A leucine in a surface loop, directly after a glycine, lay at the centre of the modelled binding site on the target, a two-component system response regulator from Bacteroidota. A nanobody (VHH) against this site was mutated in rounds, each starting from the best design so far, here called the working design. All structures and effects were computed, not measured in experiments.

Target sequence: MEILVIDDKQSLSELVAQFLGQSYQVTTKENGLEALTWLQKGNLPDLIITDLEMPEMDGFVFIEKVKGSGLFSDIPIIVLSCRESSADRIKCLKLGAQDYMVKPFNPEELLIRVDKLIMQ

Starting nanobody: QVQLVETGGGLVQPGGSLRLSCTASGFTFSEKGMNWVRQAPGKGLEWLSSISTDGGFITYADSVKGRFTISRDNAKNTLYLQMNSLQPDDTAVYFCARVRVYGQEILPLYWGQGTQVTVSS

The predicted pose of the binder on its target:
């Protein structure tokens, strides 16, 4: 079971990868463009965790690209973001994200949400 | 009733080119990502390419990368596959499809009747 984690803050990505890596294979990317390139190479993760504010390609654009894809649209996406507004949450859910978590977050809660979506 | 109708197949010499078309009806084509798949004689289905709803995110299987080009015209509800540098191993029935990914498997959900492509001298 493989998880793609997308966040431009390397320390956060490493923390998430270290925690989830006890149960899953974790791949990290620094922005949406690098993540799309990785997917285009034929990599098929079982779940994606993405930030919203990232250089090159932000999380909103990334979600839209993946959910509009002919191949990747069924991969569940959890948003992990500093943005707290209901408007941002609603926008991500309308774009097709399955869940939204606000930073700072509890890694145990993140694992529970990951397990729930992958077991579906 | 979803309908996908492929056309443009035929007999072509090695090194030749063909352009396949797929006309869609029964769903909102512009809101769905689309795919091409093929089935060679005696083999299972092989996924070839996908294209996103707006055409901005395209993926190819290694076996066809650089030779095939997927495109779409949402105004005409039509999906295309331009196939260049065709080889005998490309002989197959070609389908346009909607797919689902489950684990590491790509599973067709809907596909058309297919169009035969035969590459032979």
């Amino acid at each position: 079971m493989e998880i793609l984690v997308i966040d431009d803050k390397q320390s956060l990505s490493e923390l998430v990868a270290q925690f989830l890596g006890q149960s899953y294979q974790v791949t990290t990317k620094e922005n949406g463009l690098e993540a799309l390139t990785w997917l285009q190479k034929g990599n098929l993760p079982d779940l994606i965790i993405t930030d919203l504010e990232m250089p090159e390609m932000d999380g909103f654009v990334f979600i839209e690209k993946v959910k509009g894809s002919g191949l990747f649209s069924d991969i569940p996406i959890i948003v992990l973001s500093c943005r707290e507004s209901s408007a941002d949450r609603i926008k991500c859910l309308k774009l097709g994200a399955q869940d939204y978590m606000v930073k700072p977050f509890n890694p145990e809660e993140l694992l529970i949400r990951v397990d729930k979506l992958i077991m579906q | 009733q979803v309908q996908l109708v492929e056309t443009g197949g035929g007999l072509v010499q090695p090194g030749g080119s063909l352009r396949l078309s797929c006309t869609a009806s029964g769903f909102t084509f512009s809101e769905k990502g689309m795919n091409w798949v093929r089935q060679a004689p005696g083999k299972g289905l092989e996924w070839l390419s996908s294209i996103s709803t707006d055409g901005g995110f395209i993926t190819y299987a290694d076996s066809v990368k650089g030779r095939f080009t997927i495109s779409r015209d949402n105004a005409k509800n039509t999906l295309y596959l331009q196939m260049n540098s065709l080889q005998p191993d490309d002989t197959a029935v070609y389908f346009c499809a909607r797919v689902r990914v489950y684990g590491q498997e790509i599973l067709p959900l809907y596909w058309g009747q297919g169009t035969q492509v035969t590459v032979s001298s």

Residues were numbered sequentially along each chain, not by an antibody scheme. At the start, that leucine, target Leu71, lay against binder Trp47, Ser50, Val101 and Ile106, while binder Asn35 and Thr53 hydrogen-bonded to the backbone of target Gly70 and Gly68, respectively. Binder Phe57 rested on target Leu36, Gln40, Ser69 and Phe72.

In round 1, mutation of aspartate 54 to arginine in CDR2 was predicted to be strongly deleterious. The aspartate had been at the limit of contact with target Lys65, and the variant could not be placed reliably on the target. Repulsion between arginine and lysine was a plausible cause. The starting design was kept.

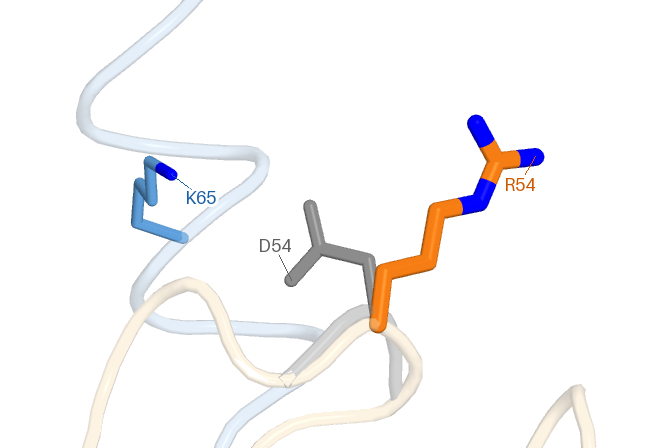
Aspartate 54 to arginine near target Lys65, with the variant laid onto the earlier pose; in the close-ups, old side chains are gray, new ones orange and target residues blue. Throughout, dashed lines are the polar contacts of just the one model drawn; the text follows the consensus of the predictions, so the two can differ.

Round 2 changed tyrosine 102 to arginine and glycine 103 to arginine in CDR3, and predicted affinity increased. The tyrosine had made no steady contact, and the glycine had only grazed target Leu44 and Asp46. Arg102 lay against target Gln120 and hydrogen-bonded to its backbone, while Arg103 met target Met1. The long side chains thus reached both ends of the target chain, which apparently outweighed a lost hydrogen bond from binder Gln104 to the backbone of target Leu44. Neither mutation could be credited alone, and both entered the working design.

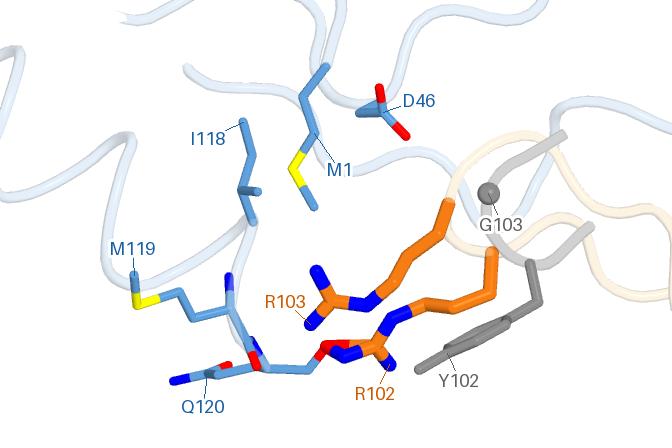
Tyrosine 102 and glycine 103 to arginine, with target Met1, Asp46 and Ile118 to Gln120.

Round 3 combined isoleucine 51 to tryptophan with phenylalanine 57 to tyrosine, a pair expected to reduce affinity sharply. Ile51 had been marginally in contact with target Gly70, whereas Phe57 had covered the largely nonpolar patch around target Leu36 and Phe72. No dependable binding mode emerged, and the pair was discarded. The bulky tryptophan may have distorted CDR2, or the tyrosine hydroxyl may have been costly to bury.

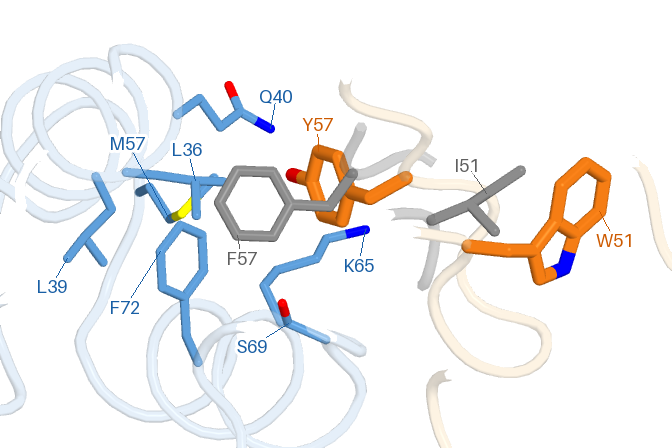
Isoleucine 51 to tryptophan and phenylalanine 57 to tyrosine, with target residues including Leu36, Gln40, Ser69 and Phe72.

Serine 52 to glutamine and arginine 103 to tyrosine, made together in round 4, were predicted to be beneficial. The serine had scarcely reached target Gly68 to Gly70, but the longer glutamine lay along target Lys65, Gly68 and Ser69 and hydrogen-bonded to the backbone of Glu64. Tyr103 retained the contact with target Met1, bonded through its own backbone to target Asp46 and formed a hydrogen bond to the backbone of target Ile118. A main-chain hydrogen bond also appeared between binder Ile51 and target Gly70. Either site could have supplied the gain, and both mutations were carried forward.

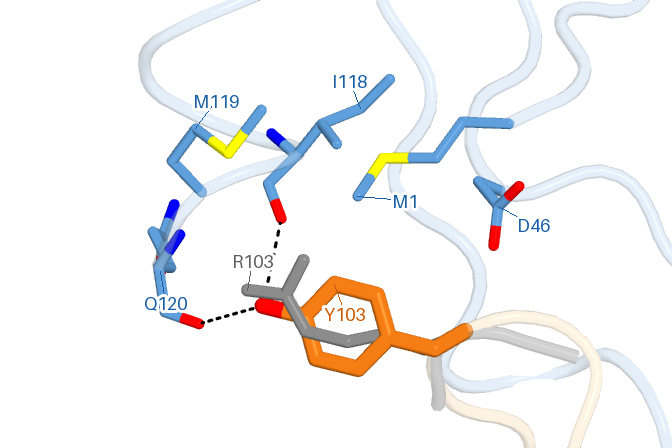
Arginine 103 to tyrosine, with target Met1, Asp46 and Ile118 to Gln120.

In round 5, phenylalanine 57 to glutamate and threonine 59 to arginine greatly decreased predicted affinity. Phe57 had contacted target Leu36, Gln40, Lys65, Ser69 and Phe72, and Thr59 had rested on Gln40. The variant had no credible placement and was dropped. A carboxylate was probably a poor replacement for a ring on this patch, although the arginine could also have contributed.

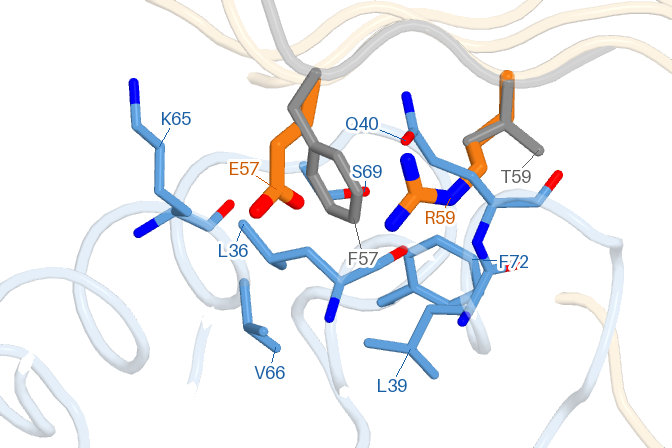
Phenylalanine 57 to glutamate and threonine 59 to arginine, superimposed on the earlier pose near target Leu36, Gln40, Lys65 and Phe72.

Round 6 introduced serine 50 to isoleucine and glutamine 104 to valine, which were predicted to be highly deleterious. The small serine had fitted against target Gly70 and Leu71, and the backbone of Gln104 had bonded to target Asp46. The complex could no longer be modelled with confidence, so neither mutation was kept. Branched side chains may have crowded the central loop or altered the course of CDR3.

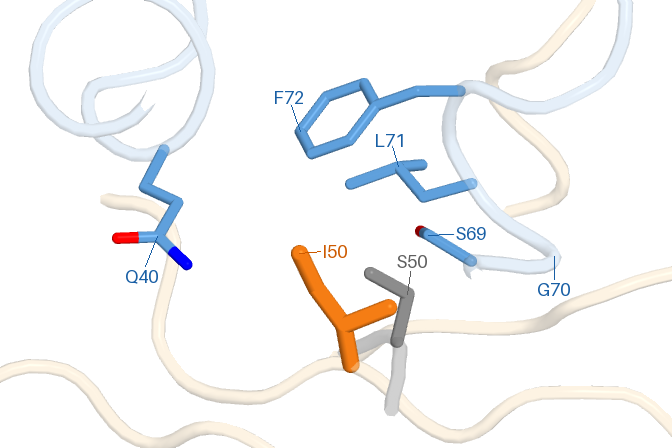
Serine 50 to isoleucine, with target Gln40 and Ser69 to Phe72.

With isoleucine 58 to glutamate and arginine 100 to serine in round 7, predicted affinity fell steeply. Ile58 had bonded through its backbone to target Gln40, and Arg100 had lain against target Asp74. Removing a positive charge beside that aspartate may have been unfavorable, but the paired change and the lack of a reliable complex left the cause open. The working design was unchanged.

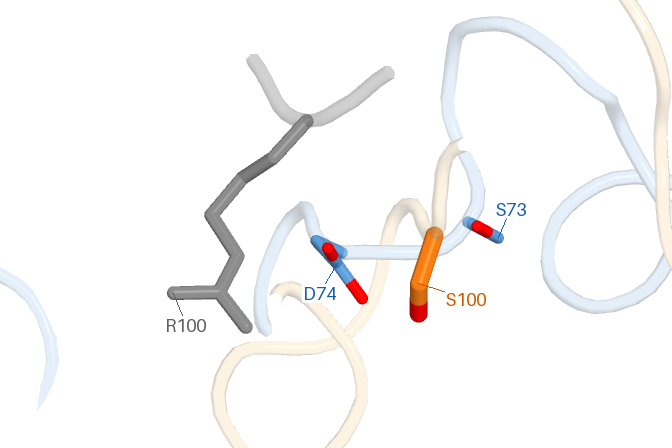
Arginine 100 to serine, overlaid on the earlier pose beside target Ser73 and Asp74.

Round 8 tested arginine 102 to glutamate alone, and it was expected to reduce affinity greatly. In the working design, Arg102 only brushed target Ile118 and Gln120, so its contacts did not explain why the variant lacked a well-defined pose. Repulsion from nearby acidic groups, such as target Asp46, was one possibility. Arginine was retained.

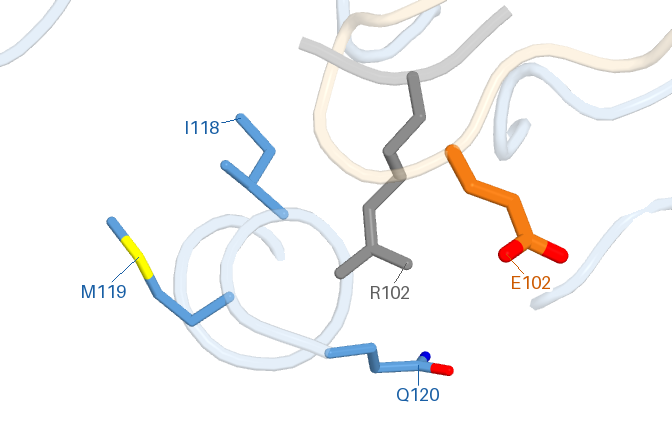
Arginine 102 to glutamate, laid onto the earlier pose with target Ile118, Met119 and Gln120.

Glutamine 52 to histidine, in round 9, was expected to enhance affinity. Histidine preserved the hydrogen bond to the backbone of target Glu64 and also bonded to the backbone of Lys65. It remained against target Lys65 and Gly68 but no longer covered Ser69. A polar ring, less flexible than glutamine, may have been better suited to the exposed backbone at this helix end. His52 joined the working design.

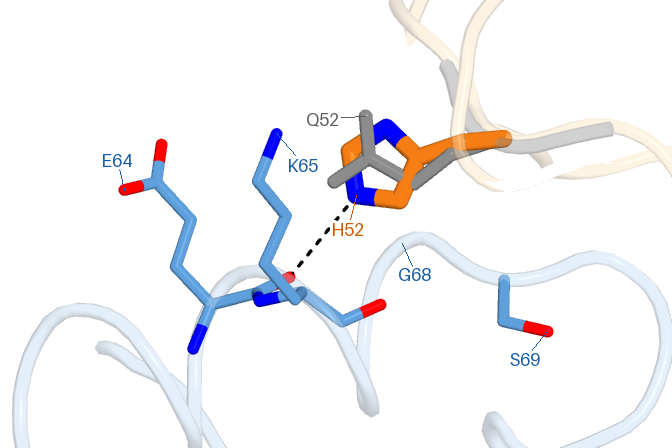
Glutamine 52 to histidine, with target Glu64, Lys65, Gly68 and Ser69.

In round 10, valine 101 to threonine was predicted to be neutral. Valine had made nonpolar contacts with target Leu44, Leu71 and Ile75. The similarly sized threonine kept only Leu44 among these but hydrogen-bonded to the backbone of Leu71. Binder Tyr103 also regained its bond to the backbone of target Ile118, which the working design had lacked. Polar gains appeared to offset the lost packing, and valine stayed.

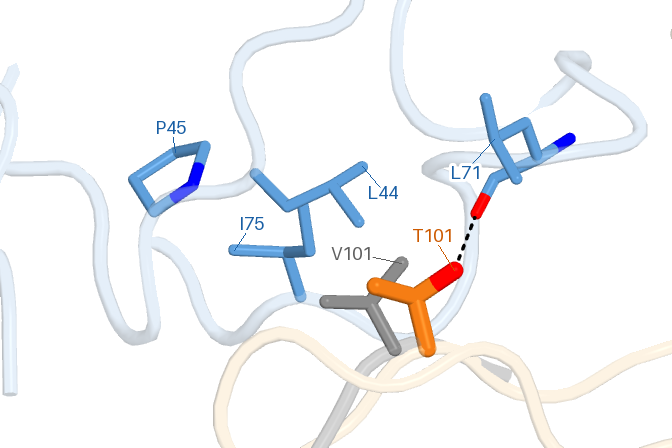
Valine 101 to threonine, with target Leu44, Pro45, Leu71 and Ile75.

Round 11 paired aspartate 54 to tyrosine with tyrosine 103 to arginine, and predicted affinity decreased. Asp54 had by then formed a salt bridge with target Lys65, which tyrosine replaced with a hydrogen bond. Arg103 reproduced the contacts with target Met1 and Asp46, and binder His52 gained contact with target Ser69. Loss of the charge pair was a likely cause, consistent with round 1, although it was not isolated here. Neither mutation was adopted.

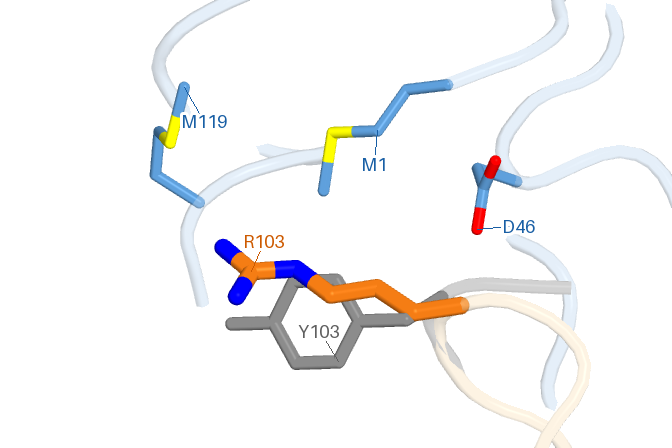
Tyrosine 103 to arginine, with target Met1, Asp46 and Met119.

Phenylalanine 57 to threonine and valine 99 to leucine, in round 12, were predicted to be strongly deleterious. Threonine gave up the ring's contacts with target Leu36, Gln40, Ser69 and Phe72 and merely skimmed Lys65. Val99 had rested on target Leu71, whereas the larger leucine made only glancing contact with Gly70, Leu71 and Asp74. Binder Ile51 and Ile58 lost their backbone hydrogen bonds, and Val101 came away from target Leu71. These losses suggested that the whole interface had loosened, and the variant was set aside.

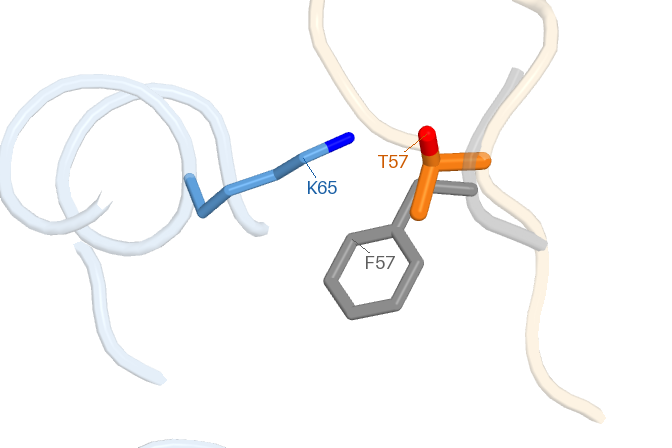
Phenylalanine 57 to threonine near target Lys65, with the old binder laid onto the new pose.

Round 13 changed asparagine 35 to valine and arginine 100 to asparagine, with a large decrease in predicted affinity. Asn35 had sat against target Gly70 and hydrogen-bonded to its backbone, a bond that a valine side chain cannot make. As in round 7, the arginine beside target Asp74 was also removed. Either loss could have accounted for the absence of a convincing complex, and both original residues were kept.

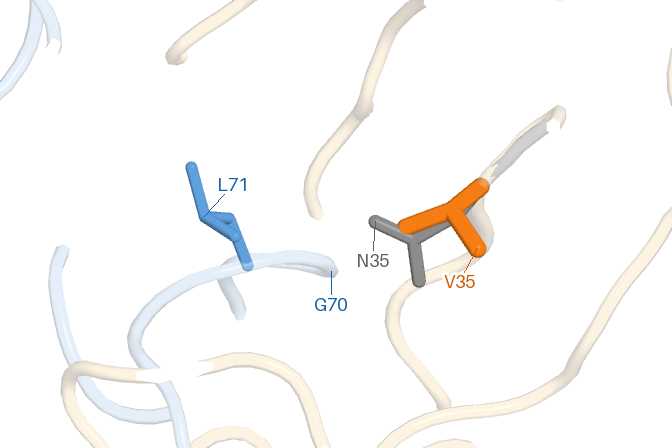
Asparagine 35 to valine, superimposed on the earlier pose with target Gly70 and Leu71.

In round 14, asparagine 35 to serine and phenylalanine 57 to asparagine were expected to reduce affinity severely. The variant could not be positioned reliably and was rejected. Serine may have been too short to keep the bond to target Gly70, and asparagine too small and polar to cover target Leu36 and Phe72.

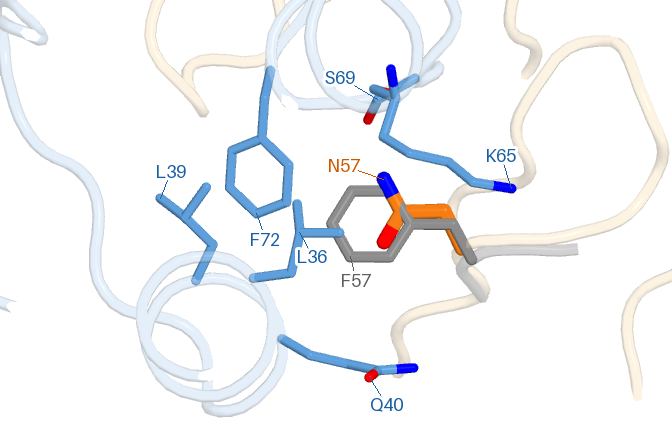
Phenylalanine 57 to asparagine, overlaid on the earlier pose near target Leu36, Gln40, Ser69 and Phe72.

Glutamine 104 to isoleucine, the sole mutation of round 15, was predicted to be deleterious. Gln104 had bonded through its backbone to target Asp46, whereas isoleucine made no persistent contact. Binder Tyr103 lost its backbone bond to Asp46 as well, although Phe57 gained contact with target Lys65. Because the lost bonds came from the binder's main chain, the side chain probably acted through the shape of CDR3. Glutamine remained.

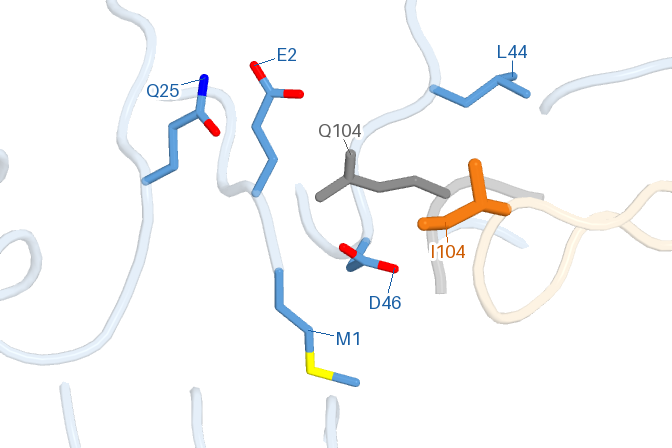
Glutamine 104 to isoleucine, with target Met1, Glu2, Gln25, Leu44 and Asp46.

Round 16 combined glycine 33 to leucine with arginine 102 to lysine, and predicted affinity dropped sharply. Gly33 had lain at the edge of contact with target Gly68 to Gly70, and Arg102 in this working design bonded to the backbone of target Gln120. No trustworthy pose was obtained, and the pair was discarded. Since lysine preserved the charge, crowding by leucine was a plausible explanation, but the effects were not separated.

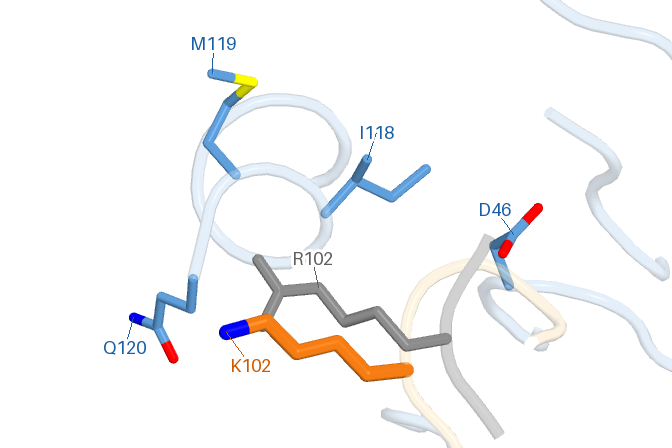
Arginine 102 to lysine, laid onto the earlier pose with target Asp46 and Ile118 to Gln120.

In round 17, glutamate 105 to alanine and isoleucine 106 to arginine were predicted to be highly deleterious. Alanine lost the glutamate's faint contact with target Leu44. Arg106 still lay against target Leu44 and Leu71, as isoleucine had, but binder Val99 parted from Leu71. These modest changes did not fully explain so large an effect, which may have reflected the cost of placing a charge against leucines. Neither mutation was retained.

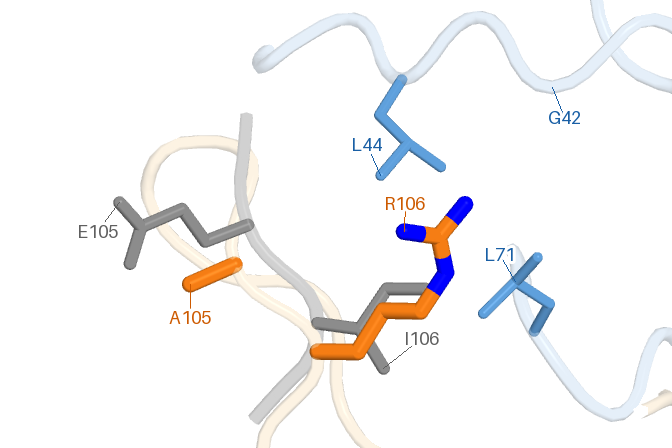
Glutamate 105 to alanine and isoleucine 106 to arginine, with target Gly42, Leu44 and Leu71.

The best design was that of round 9, which differed from the start by serine 52 to histidine, tyrosine 102 to arginine and glycine 103 to tyrosine. Its predicted affinity was far higher than that of the starting nanobody, and its interface was modelled with moderate confidence.

Final nanobody: QVQLVETGGGLVQPGGSLRLSCTASGFTFSEKGMNWVRQAPGKGLEWLSSIHTDGGFITYADSVKGRFTISRDNAKNTLYLQMNSLQPDDTAVYFCARVRVRYQEILPLYWGQGTQVTVSS

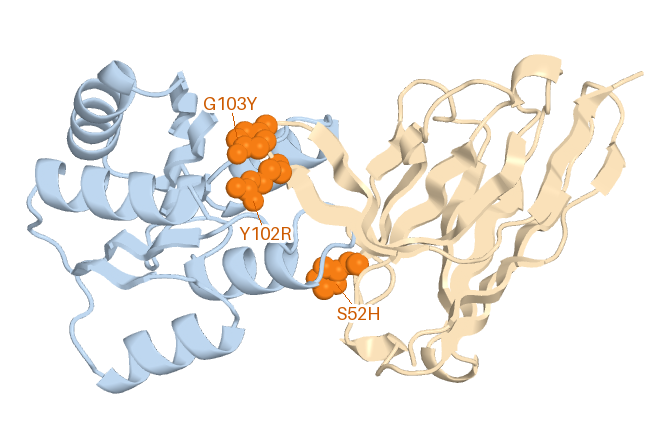
The final complex, with the target in pale blue, the binder in pale orange and side chains that differ from the start as orange spheres.

Overall, the predictions favored a nonpolar surround for target Leu71 and neighbouring Leu44, supplied by binder Trp47, Val99, Val101 and Ile106, with threonine tolerated at 101. They also favored hydrogen bonds to the target backbone between Glu64 and Gly70, from the side chains of binder Asn35 and His52 and the main chain of Ile51 and Thr53. Histidine at 52 was the only gain traced to a single mutation. Binder Phe57 covered target Leu36 and Phe72, and every variant replacing it fared much worse, although each carried a second mutation. At the rim, the favored binder had an acidic residue at 54 facing target Lys65, arginines at 100 and 102 near target Asp74 and Gln120, and Tyr103 and Gln104 presenting their backbones to target Asp46.

Single mutations argued against arginine at binder position 54, glutamate at 102 and isoleucine at 104. On the weaker evidence of paired mutations, the predictions also disfavored added bulk at 33, 50 and 51, replacement of Asn35 or Arg100, and a positive charge at 106 beside the target's leucines.